# Fitting a minibinder to shikimate kinase

How can two helices hold a surface that mixes oily side chains with charges and exposed backbone? Covering nonpolar groups frees water, but any polar group covered along with them needs a new partner. That is the problem posed by this largely helical site on shikimate kinase from Geovibrionaceae.

Target sequence: MKNIYLIGFMGTGKSSVGRLLAEDLGASYVDTDQMVIEKTGREITNIFEEDSEEDFRRLETEVLSEVVDKENLVVSTGGGIVVTMGNLEAMRQTGFVVTLIADANTILERISSDETCRPLLEVEEPFEEIKRLLFERASFYINAHHIVDTSDITPREAADCILEKLKEYNG

Starting binder, 76 residues: QRRRRRRRRRRRRRYYEDIYAALELWANFLRAVQRVRERSDDDDDDVDEIIQDKLREFKIRMRRLFASIERELRRQ

A model of the two together, with the target as the first chain:
Amino acid sequence: MKNIYLIGFMGTGKSSVGRLLAEDLGASYVDTDQMVIEKTGREITNIFEEDSEEDFRRLETEVLSEVVDKENLVVSTGGGIVVTMGNLEAMRQTGFVVTLIADANTILERISSDETCRPLLEVEEPFEEIKRLLFERASFYINAHHIVDTSDITPREAADCILEKLKEYNG
Amino acid sequence: QRRRRRRRRRRRRRYYEDIYAALELWANFLRAVQRVRERSDDDDDDVDEIIQDKLREFKIRMRRLFASIERELRRQ
């Protein structure tokens, strides 16, 4: 089975949907952010603070290169993985790429309740950071094979939708 | 003291509403792209042109939203 890559803004349900997909397909679930943490022994926030975003993007690309050489994975990606040149194309060449989206209320609820989203809330001008994420990434997120709206549906329902589209992609 | 609290509440509400609008614009843009792709029976150039037109429109609307917000923030 080719890999399945889940891309999208934080708070769209990549992890919960990805775990269900992996279970359904008998595949392994991996998270590129977790792979960076395991590879370095460091939290991502510490990499940003102690080194740089550029250093994090380099590590992110390194773990992605390990993933694309494998098969039978469901891959949850960091929200910014698509901005590094070549990453999205490598995912498209080695698997099925799905963008997850959600409505504004869903995203805002998850951002305000999830401490892993703290970088958005801790910047001096949070609106400027959200503007950067949304505006700069729009052209990348349209280049997925499929876009799934996770608003008003369960992770189970979103995973079922992706499985149906995966059959169409394969067939 | 209560007037200052109400003015801070209005600015935070306006800020939340602006972020909400940006997230909705983004989500609606991606929904529109997916609808175009689902109607297409093949990967022809017409689909790509339609999607690029939607991306241009999205960028224009997003720039206008951000410019308006920046003007309000400078007024304080």

Every structure and binding effect described here is predicted by computation, not measured. Each step alters the parent sequence, meaning the best design so far.

## Step 1: E38→D

What does shortening an acid in the binder's first helix do? It brings a predicted gain, and E38→D enters the parent sequence. Glutamate only grazes target H146 and K165, whereas aspartate forms a salt bridge with K165, perhaps because the shorter chain places its charge better. Binder D18 also gains contact with target F127.

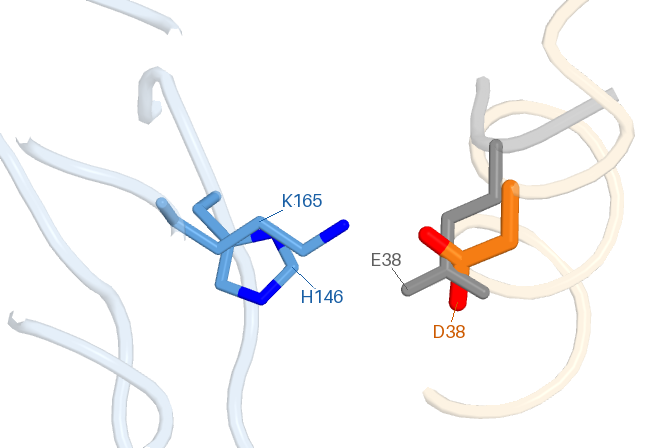
E38→D with target H146 and K165; in close-ups, the old side chain is gray, the new one orange and target residues blue. The close-ups each come from a single predicted structure, whose polar contacts are dashed; only those that persist from model to model count as bonds in the text.

## Step 2: R31→D

What follows a charge reversal in the first helix? A large predicted loss follows, with no reliable binding arrangement, and the change is dropped. Arginine pairs with target D149, so aspartate probably replaces attraction with repulsion.

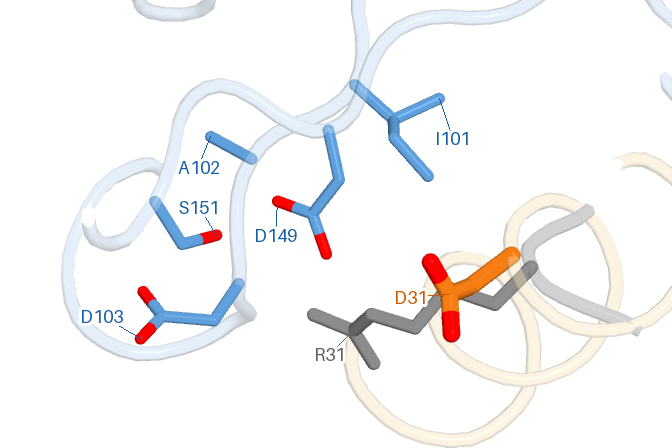
R31→D with target I101, D149 and S151.

## Step 3: L23→M/F58→L

How does one nonpolar swap in each helix fare? The pair scores below the parent sequence and is discarded. M23 keeps target A104 and I107 but loses leucine's contacts with F9, L108 and L134. L58 scarcely reaches target A138, against which phenylalanine rests. Thinner packing is a plausible cause, though either change could be responsible.

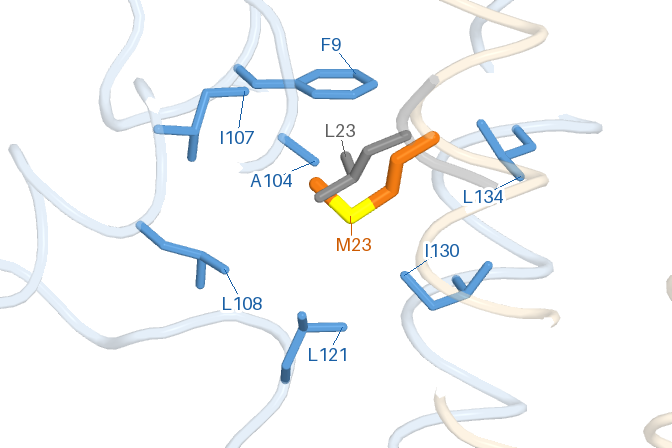
L23→M with target F9, A104, I107, L108 and L134.

## Step 4: L55→R/M62→F

What do a new charge and a new ring do in the second helix? Together they are predicted to be neutral and are not kept. R55 gives up target A138 but hydrogen-bonds to the S139 backbone, while F62 touches target L134 as well as F135. Binder F66 and I69 lose target F127, so gains and losses may cancel.

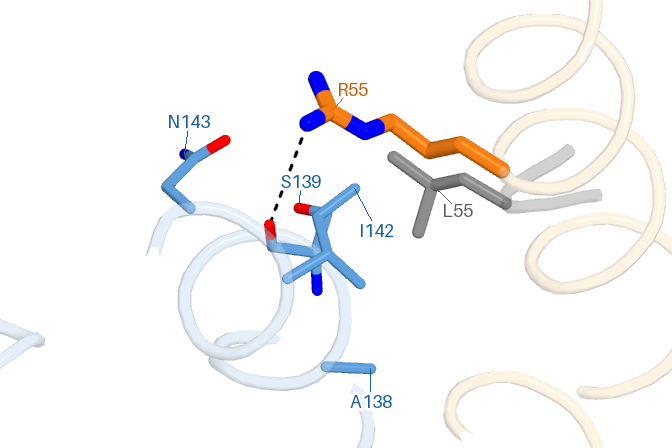
L55→R with target A138 and S139.

## Step 5: L30→D

What happens when this first-helix leucine becomes an acid? The change is predicted to be severely deleterious, leaves the placement uncertain and is rejected. Leucine lies against target I101, Y141 and I147. Aspartate there would presumably shed water without finding a compensating charge.

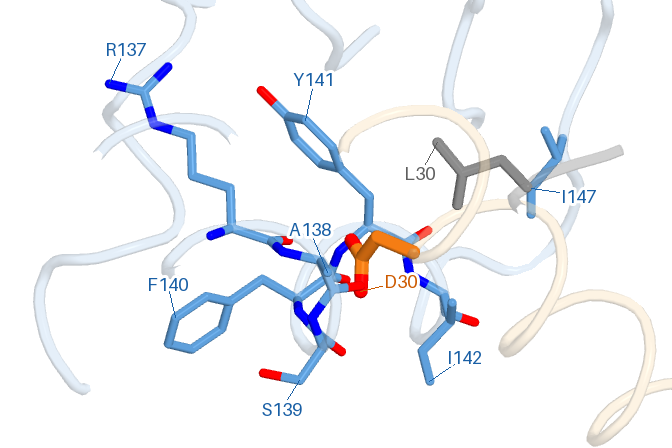
L30→D, laid onto the earlier design's pose, with target I101, Y141 and I147.

## Step 6: E70→F

How does an aromatic ring compare with an acid late in the second helix? It scores about level, so the parent sequence stands. Glutamate pairs with target K131 but also sits near the like-charged E128, while phenylalanine finds no lasting partner. Removing an attraction and a repulsion together may leave little net effect.

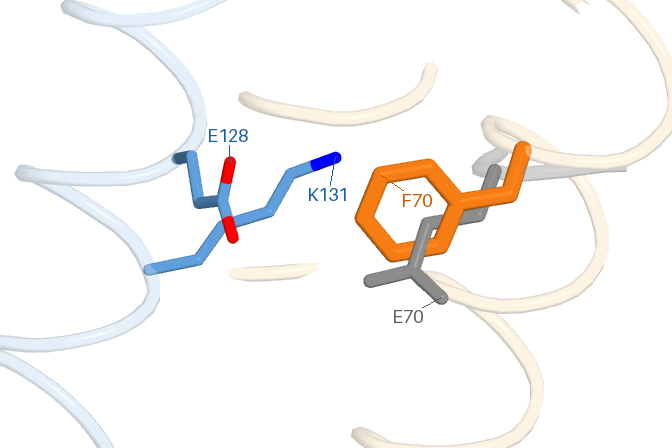
E70→F with target E128 and K131.

## Step 7: D18→E/F58→E

What does a glutamate in each helix do? Predicted binding is far weaker, no dependable complex emerges, and neither change is kept. In the parent sequence, D18 touches target F127 and F58 touches target A138. Putting a charge in place of the nonpolar ring seems the likelier problem, but the effects are not separated.

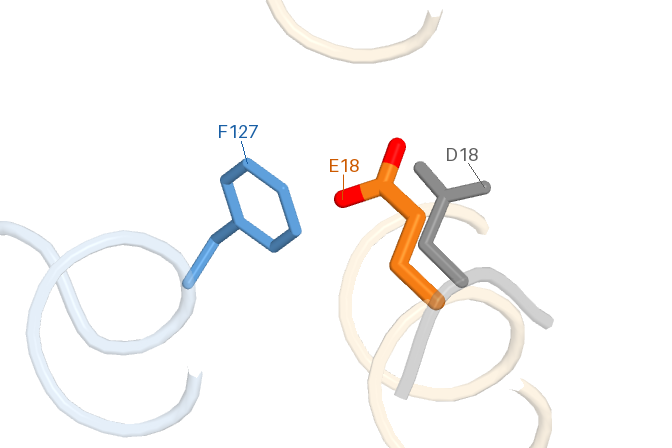
D18→E with target F127.

## Step 8: L23→Y/F29→Q

What comes of two more polar side chains in the first helix? The variant scores far below the parent sequence, cannot be placed with confidence and is set aside. L23 sits among target F9, A104, I107, L108 and L134, where tyrosine may be too bulky. Glutamine may poorly replace F29's nonpolar cover over target A138 and I142. Either could explain the loss.

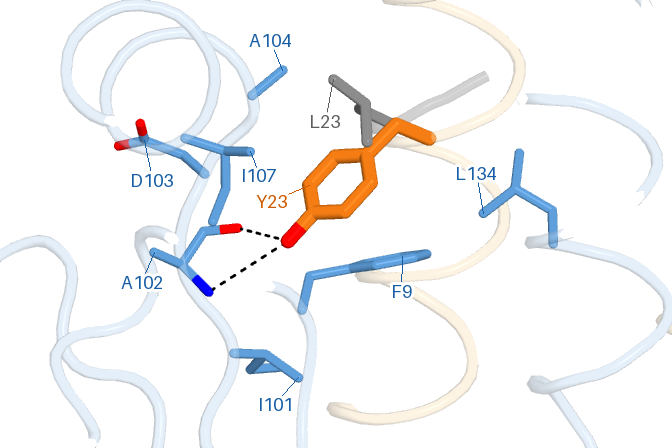
L23→Y with target F9, A104, I107 and L134.

## Step 9: L23→I/F66→L

How does a branched aliphatic residue in each helix perform? The pair is predicted to be harmless, with no gain to carry forward. I23 loses target F9 and L134 but keeps A104, I107 and L108, the last of which M23 loses. L66 retains target F127 and K131 and adds F135. Much of the packing apparently survives.

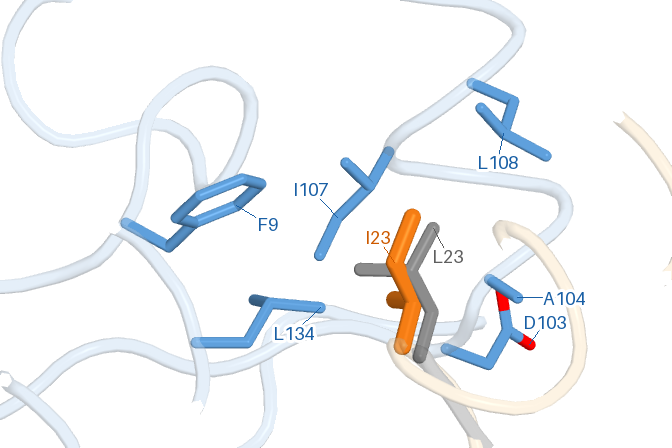
L23→I with target A104, I107 and L108.

## Step 10: D18→N/I51→K

What if the first helix loses a charge and the second gains one? This is predicted to be beneficial, and both changes join the parent sequence. N18 touches target F127 just as aspartate does. Isoleucine 51 only brushes target I142, whereas lysine hydrogen-bonds to its backbone, and binder R37 gains a bond to the target H145 backbone. These bonds may help, though neither change is tested alone.

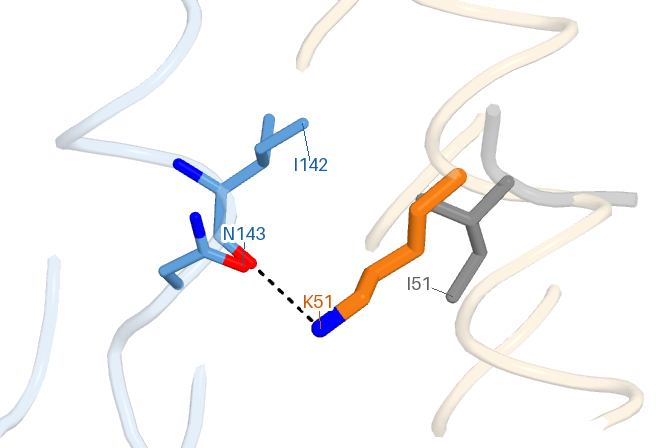
I51→K with target I142 and N143.

## Step 11: A27→G/R37→K

What does trimming two first-helix side chains do? Predicted binding is essentially unchanged, and the parent sequence stays. Position 27 hardly meets target I101 with either residue. K37 bonds to the target backbone at A144 instead of arginine's H145, suggesting that either basic side chain can serve this loop.

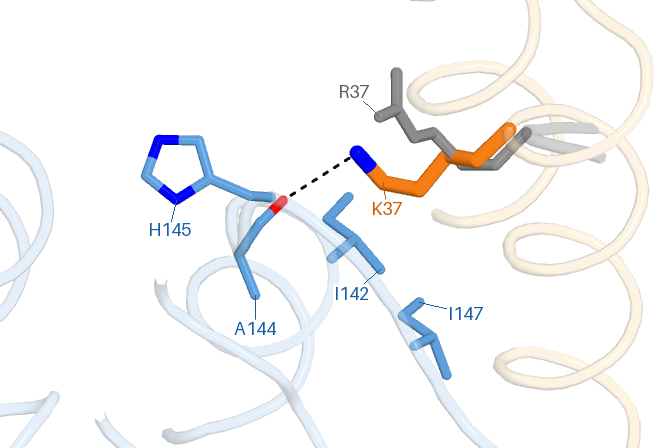
R37→K with target A144 and H145.

## Step 12: Y16→M/F66→Q

What follows the replacement of one ring in each helix? Predicted binding is stronger, and both changes are adopted. M16 keeps tyrosine's contact with target L108 and also reaches L121. Q66 still lies against target F127 and K131 but adds hydrogen bonds to E128 and K131, which phenylalanine's ring cannot make. Both look well matched to their surroundings, and their contributions cannot be separated.

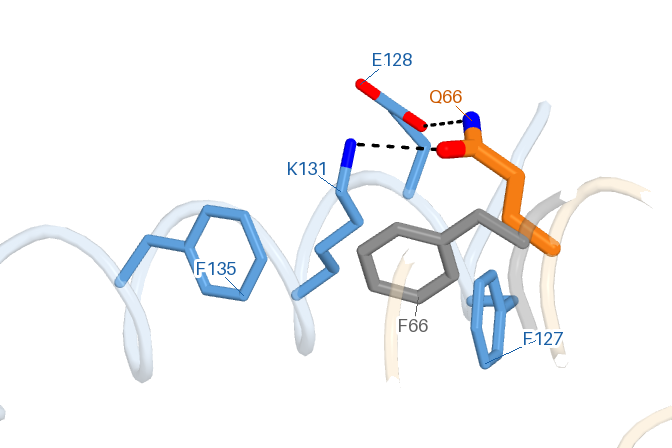
F66→Q with target F127, E128 and K131.

## Step 13: I19→Y/R31→Y

How do two tyrosines fare in the first helix? They are predicted to be very harmful, yield no trustworthy placement and are abandoned. I19 nestles against target L108, P126 and I130, where a ring may not fit. Y31 cannot reproduce arginine's salt bridge with target D149 and may also disturb the bond to S151. Either change could be the cause.

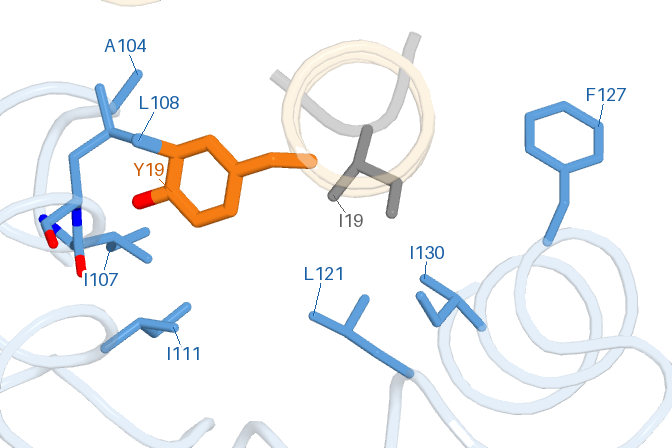
I19→Y with target L108, F127 and I130.

## Step 14: R31→N/R63→Y

What happens when each helix gives up an arginine? The variant scores on a par with the parent sequence and is not adopted. N31 touches target I101 and hydrogen-bonds to D149, while Y63 rests on target K131 and F135, the latter only skimmed by arginine. The salt bridge at position 31 thus seems replaceable, although Y63 could be masking a cost.

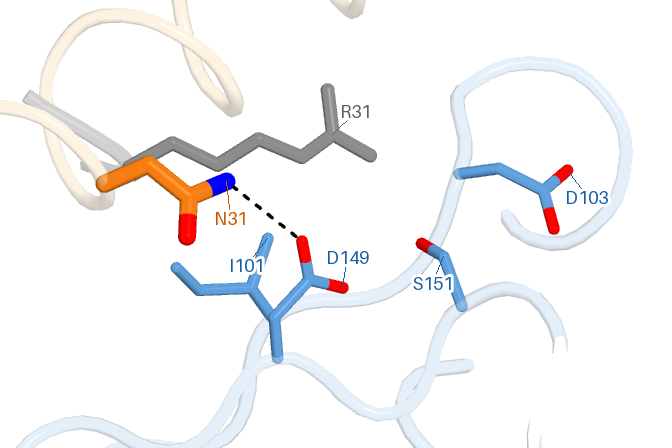
R31→N with target I101, D149 and S151.

## Step 15: Y15→L/A22→G

What do two smaller residues early in the first helix bring? They are predicted to be helpful, and both are kept. L15 stays against target P126 but loses tyrosine's hydrogen bond to the E124 backbone. G22 has only a faint version of alanine's contact with target F127. The contacts do not explain this gain.

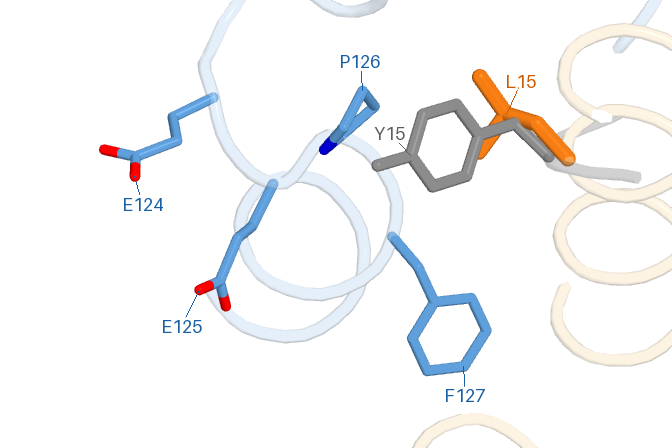
Y15→L with target E124 and P126.

## What the target wants

The best design overall carries Y15→L/Y16→M/D18→N/A22→G/E38→D/I51→K/F66→Q. It scores far above the start, and its interface is predicted with confidence.

Final binder: QRRRRRRRRRRRRRLMENIYAGLELWANFLRAVQRVRDRSDDDDDDVDEIKQDKLREFKIRMRRLQASIERELRRQ

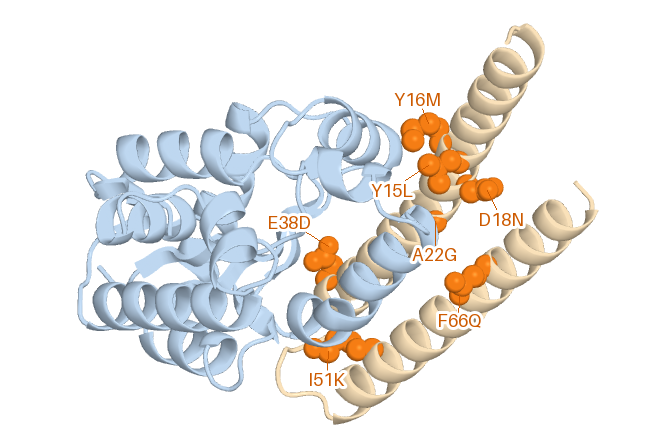
The final complex, with the target pale blue, the binder pale orange and side chains that differ from the start as orange spheres.

The predictions favor a nonpolar core: aliphatic residues at binder positions 16, 19 and 23 against the target's L108 region, and leucine at 30 against target I101. Binder W26, F29 and F58 cover the target's L134–I142 stretch, and M62 lies against target F127 and F135.

Around this core, they favor hydrogen-bond donors: arginine or possibly asparagine at binder 31 for target D149, a basic residue at 37 and lysine at 51 for the target backbone from I142 to H145, and glutamine at 66 for target K131. Aspartate is preferred over glutamate at 38, though its salt bridge is not evident in the final model.

The predictions most clearly disfavor aspartate at binder 30 or 31. Tyrosine at 19, 23 or 31, glutamine at 29 and glutamate at 18 or 58 also warrant caution, although each appears only as half of a pair with a large predicted loss.